# Shaping a minibinder against an Acetobacterium CpXC protein

The starting design is an 85-residue minibinder that lays a short strand and a long helix against a CpXC domain-containing protein from Acetobacterium. Every structure and outcome here reflects how a prediction model sees the interface, and none is a laboratory measurement.

Target sequence, possibly a single domain: MATKKTIMRTCPECGAYFNVEAYEMVNATLDQAIREEVIFGRIFDFTCPVCGHRFRSPYSTAYKEMEKEYIIFLDLDDATDNCDEMISEEELIENQIKETQALFPTYRIRVVHDMMDLIEKIHIFSAGLNDKIITYLGYKIKDDVTLKMKTAKPPIQVNKALFDSLRGKEGQINFGLLSTSPKPIFVTTPTRDYEYLLKKSPLRHQFEEAEGLYQIDEGWAAGIDKVLIA

Starting binder: MKDEFGYPIIIFDDELLKKIKNGEIITPEDIEEYLSPISGIDSKRKDRVIDFLEDLAEDPKELKDFLESIERFMERQKFYLDYFR

Binder residues 8 to 11 form the strand, which runs alongside the target's strand at F186 to T188. Just before it, binder Y7 rests on a target helix. The binder's last helix crosses the target's sheet from R167 to L178 and reaches toward the target's M116 and I119. Each round mutates the running best, the leading design so far, and is compared with it.

1. Binder I10 hydrogen bonds to target F186, backbone to backbone. What happens when I10W puts a much larger side chain there? The mutation is predicted to impair binding severely and is dropped. W10 keeps the backbone bond and adds packing on target T188, but binder F12 loses its packing on F186, and binder Y7 its backbone bond to target D144. The bulky ring probably unsettles its neighbors, costing more than the new contact provides.

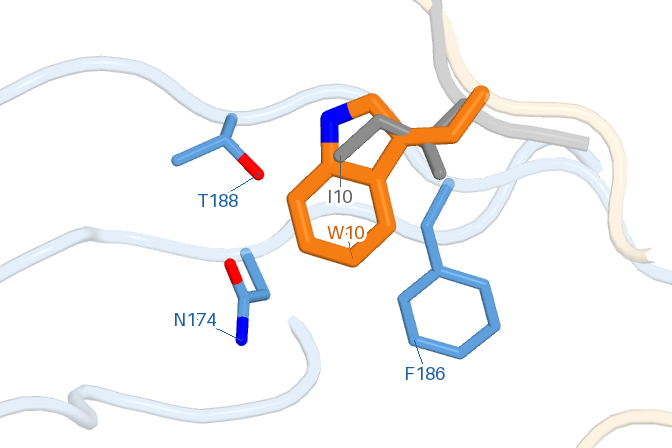
I10W near target N174, F186 and T188, with the old side chain gray, the new one orange and target residues blue. Throughout, dashed lines are the polar contacts of just the one model drawn; only those that persist from model to model count as bonds in the text.

2. Binder Y7 packs on target I141, D144, V187 and T189 and has a backbone bond to D144, while binder D13 lies against target K183. How do Y7F and D13H fare together? The modelled interface is about as good as before, and neither is kept. F7 retains the packing and adds target K140, though the bond to D144 goes. H13 only grazes K183. The ring at position 7 seems to matter more than its hydroxyl.

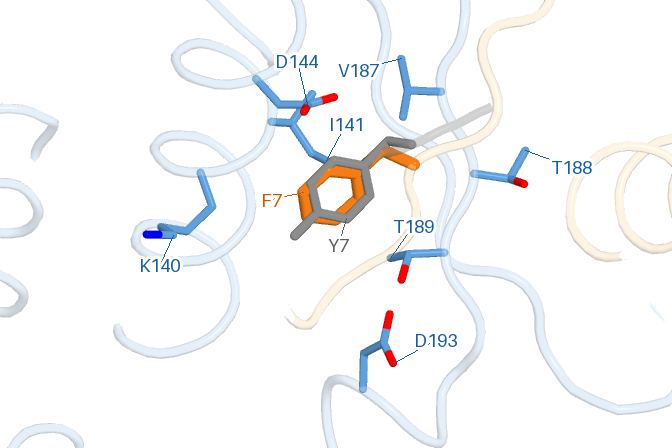
Y7F among target K140, I141, D144, V187 and T189.

3. In the last helix, binder R76 packs on target M116 and I119. Its neighbor Q77 packs on target L178 and hydrogen bonds to the backbone of S179 and S181. What follows from R76L with Q77N? Affinity is expected to stay much the same, so the starting design remains. Both new residues reproduce the old contacts. Leucine plausibly stands in for arginine's hydrocarbon stem, and asparagine offers glutamine's amide on a shorter arm.

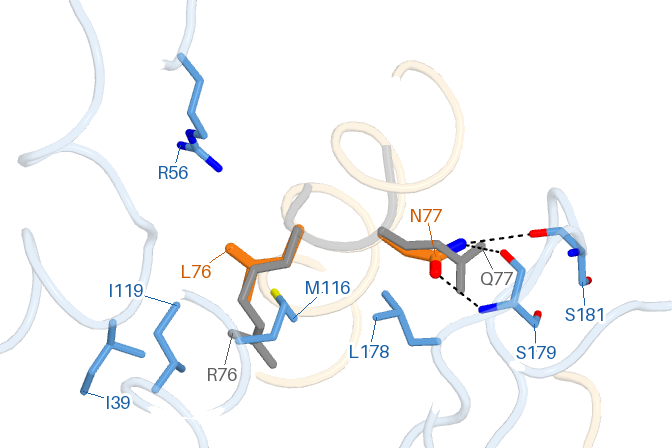
R76L and Q77N with target M116, I119, L178, S179 and S181.

4. Near the end of that helix, binder L81 touches target T180. Does shortening it with L81V matter? By the model, the variant is about as likely to bind, and it is set aside. V81 has no lasting contact with the target, which suggests that this peripheral packing contributes little.

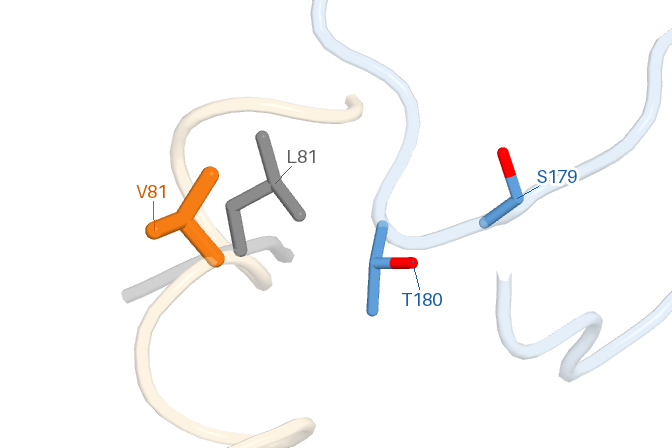
L81V beside target S179 and T180.

5. Binder I9, in the strand, packs on target V145, and binder F66, in the last helix, packs on target R167. What do I9V and F66Q do? The pair is predicted to improve binding and enters the running best. V9 still touches V145, while Q66 hydrogen bonds to target R167 and N174. Binder S69 also gains a bond to R167, although binder P8 loses its backbone bond to target T188. An amide may suit this polar patch better than a phenyl ring, but neither mutation is tested alone.

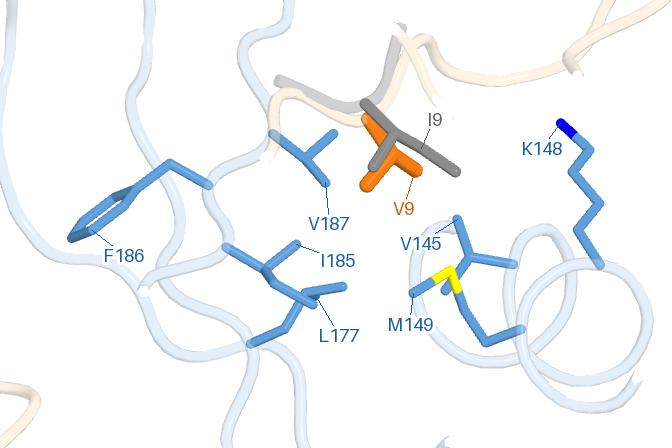
I9V with target V145, M149, I185 and V187.

6. Binder I10 still pairs with target F186, and binder R76 now bonds to the backbone of target I39 as well as packing on M116 and I119. What is the effect of I10D with R76K? The variant is far less likely to bind, by the model, which finds no reliable placement for it. It is discarded. Lysine is a conservative replacement, whereas aspartate is charged and forms strands poorly. With round 1 in mind, position 10 is the likelier cause, though the pairing leaves this open.

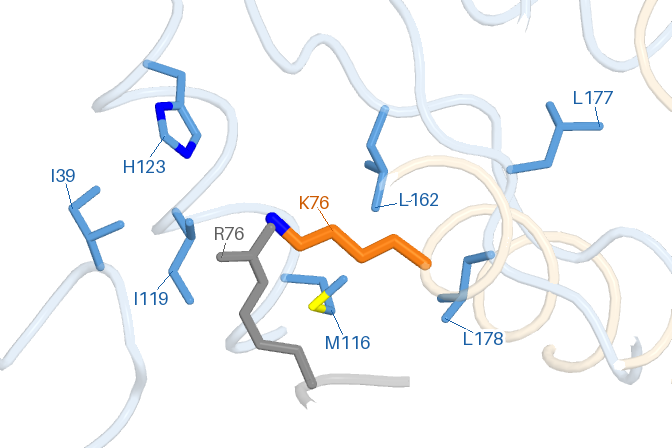
R76K near target I39, M116, I119 and H123, with the variant overlaid on the earlier design's pose.

7. At the start of the strand, binder P8 now only brushes target F186, V187 and T188. How does P8I change things? The modelled interaction gets stronger, and the mutation is carried forward. I8 forms a backbone hydrogen bond with T188 and packs against it. Binder F5 also settles onto target L137, K140 and D193, while binder V9 loses its contact with target V145. Proline lacks a backbone NH and fits strands awkwardly, so the strand-favoring isoleucine probably steadies the pairing.

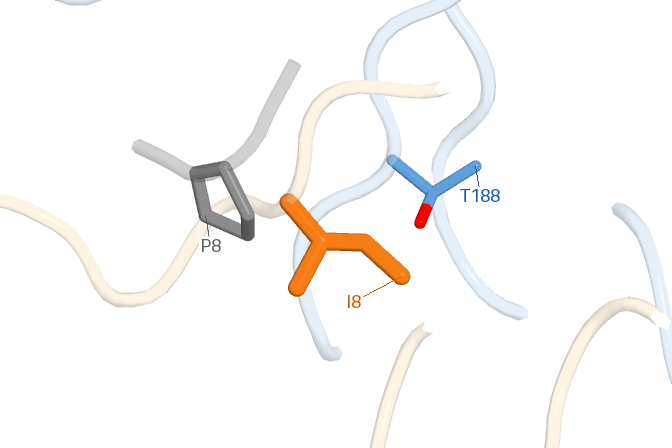
P8I next to target T188.

8. Binder S39, in a loop, hydrogen bonds to target T151. Binder F73 covers target L162, G176, L177, L178 and F186. Where do S39T and F73L lead? The predicted binding hardly changes, and the running best stays. T39 has no persistent target contact, and L73 covers a smaller patch made of target G176, P184 and F186. A smaller nonpolar residue appears adequate here, although the contacts do not explain why these losses cost so little.

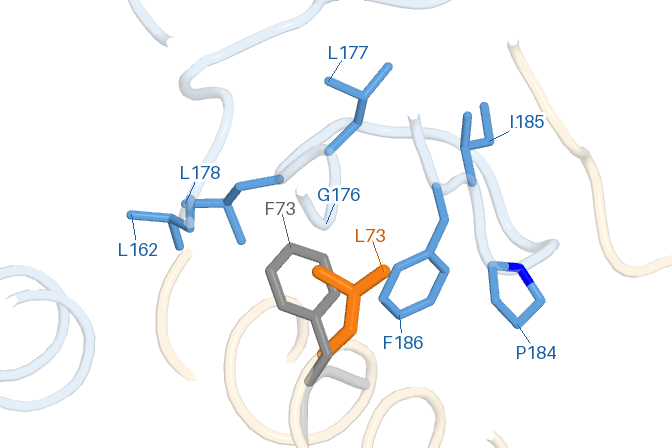
F73L over target L162, G176, L178, P184 and F186.

9. Just past the strand, binder F12 bonds to the backbone of target P184 and packs on P184 and F186. Binder R76 still meets target I39, M116 and I119. What comes of F12S with R76Q? The modelled interface deteriorates sharply, and both are left behind. S12 keeps its contacts with P184 but no longer reaches F186. Q76 retains M116, loses I39 and I119, and bonds to target R56. Removing the ring from a hydrophobic patch is a plausible cause, though this round cannot separate the mutations.

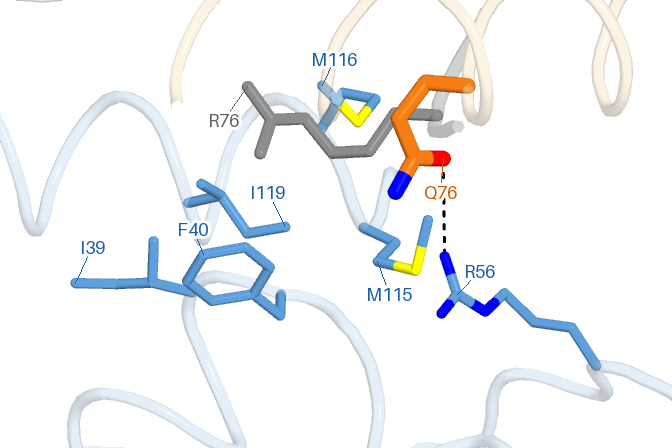
R76Q with target I39, R56, M116 and I119.

10. Binder Y34, in the second helix, makes no regular contact with the target. Binder P37, in the following loop, packs on target A152 and bonds to its backbone. What about Y34S with P37G? Together they are expected to enhance affinity, and both join the running best. S34 also stays clear of the target, and G37 only skims target T151, A152 and K153, while binder I38 takes up packing on A152. A more flexible loop may let I38 settle, but the contacts do not clearly explain the gain or assign it to either mutation.

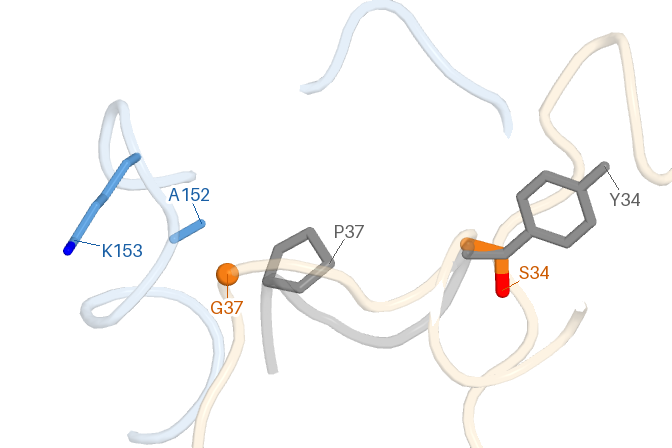
P37G and Y34S, with target A152 and K153.

11. Binder M74 packs on target K183 and P184, and binder R76 sits at target I39, M116 and I119. How does M74W combine with R76Q? The modelled interaction is about as strong as before, so neither is adopted. W74 extends the packing to target P182, and Q76 keeps I39 and M116. Unless tryptophan hides a penalty, glutamine is acceptable at position 76, which points to F12S as the problem in round 9.

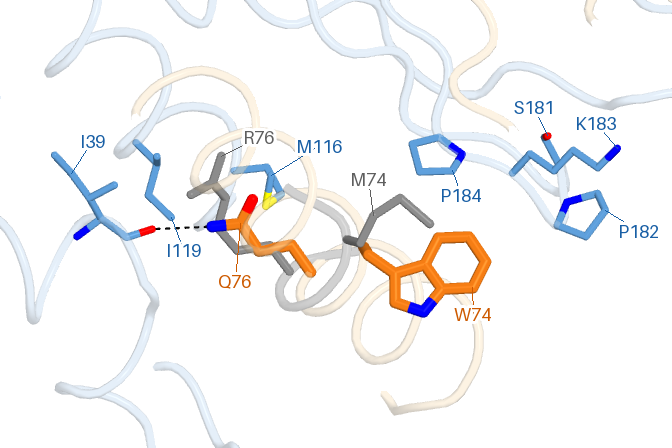
R76Q and M74W with target I39, M116, P182, K183 and P184.

12. Binder E4 has no settled target contact, and binder F84 just grazes target N159. Do E4Q and F84V make a difference? No real change in affinity is predicted, and the running best holds. Neither new residue stays in touch with the target, probably because both lie near the chain ends, outside the main interface.

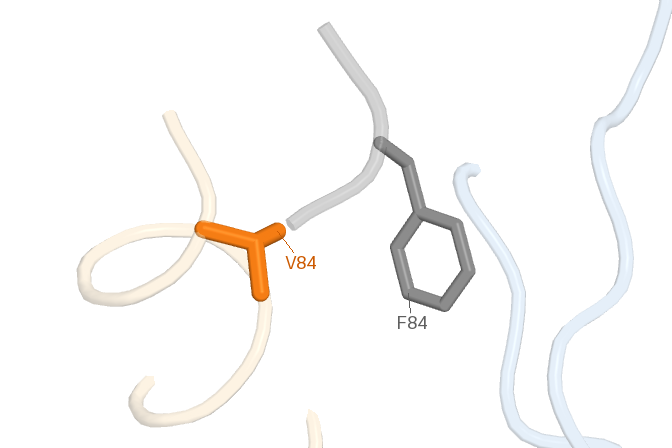
F84V with the old binder overlaid on the new pose and no target residue near enough to draw.

13. Binder F12 lies on target P184 and F186, with binder F84 at the fringe near target N159. What results from F12L with F84S? The pair is expected to reduce affinity greatly and is rejected. L12 keeps its contacts with P184 but, like serine, misses F186. S84 makes no stable contact. Since position 84 accepted valine, position 12 is the likelier cause, and being hydrophobic may not be enough there without phenylalanine's reach and flat face.

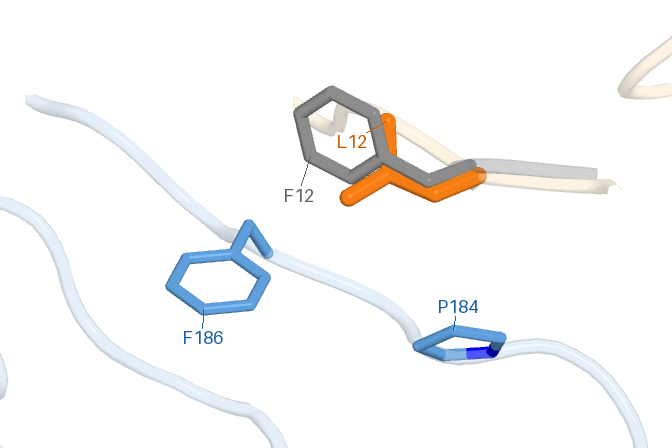
F12L beside target P184 and F186.

14. Binder F52, in the third helix, packs on target R167, Q172 and T188, while binder F12 sits on target P184 and F186. What happens with F12K and F52L? Binding is predicted to be heavily impaired, with no dependable pose, and the variant is abandoned. Lysine would put a charge on a nonpolar patch near target K183, consistent with the other losses involving position 12. F52L may contribute, but its share is unknown.

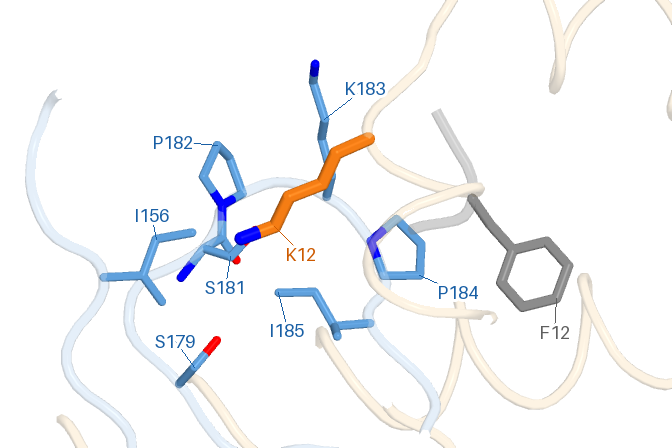
F12K near target P182, K183, P184 and I185, with the variant overlaid on the earlier design's pose.

15. Binder I11, in the strand, packs on target K183 and I185. What does trimming it with I11A do? The modelled interface holds about level, and the mutation is not kept. A11 still touches K183 but loses I185. This side chain seems to matter less than those on either side of it.

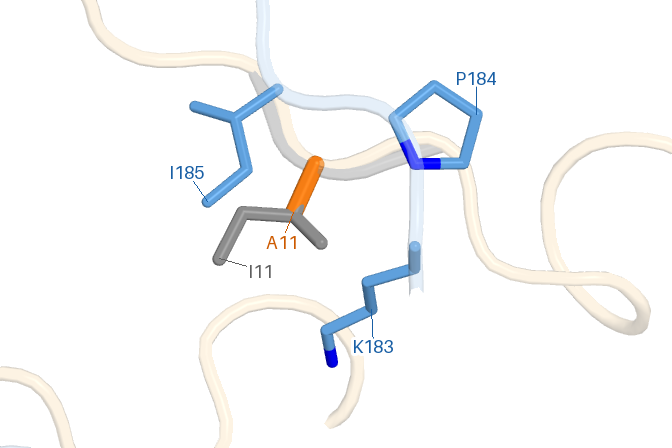
I11A with target K183, P184 and I185.

The best design overall comes from round 10 and carries P8I, I9V, Y34S, P37G and F66Q. Its interface is modelled with confidence, and it is predicted to bind far better than the start.

Final binder: MKDEFGYIVIIFDDELLKKIKNGEIITPEDIEESLSGISGIDSKRKDRVIDFLEDLAEDPKELKDQLESIERFMERQKFYLDYFR

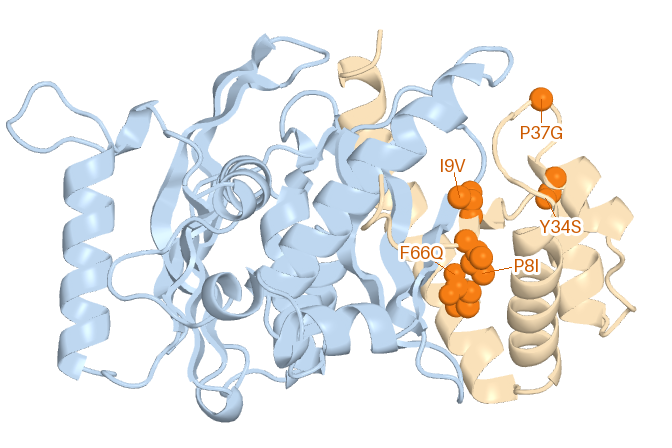
The whole final complex, with the target pale blue, the binder pale orange and side chains that differ from the start as orange spheres.

For this target, the predictions favor a binder strand that pairs backbone to backbone along target P184, F186 and T188. They favor isoleucine over proline at binder position 8, isoleucine at 10, and phenylalanine at 12 to cover target P184 and F186. Tryptophan at 10 is best avoided. So, on the evidence of paired mutations, are aspartate at 10 and serine, leucine or lysine at 12. Either tyrosine or phenylalanine suits position 7, against target I141 and V187.

Along the last helix, the predictions favor matching the surface beneath: an amide at binder position 66 for target R167 and N174, a nonpolar side chain at 73 over target G176 and F186, and an amide at 77 for the backbone of target S179 and S181. Glutamine at 66 gains only in company with V9, as does the loop's G37 with S34, so those pairs are best kept together. Binder positions 4, 11, 74, 76, 81 and 84 each accept at least one substitution with little predicted effect.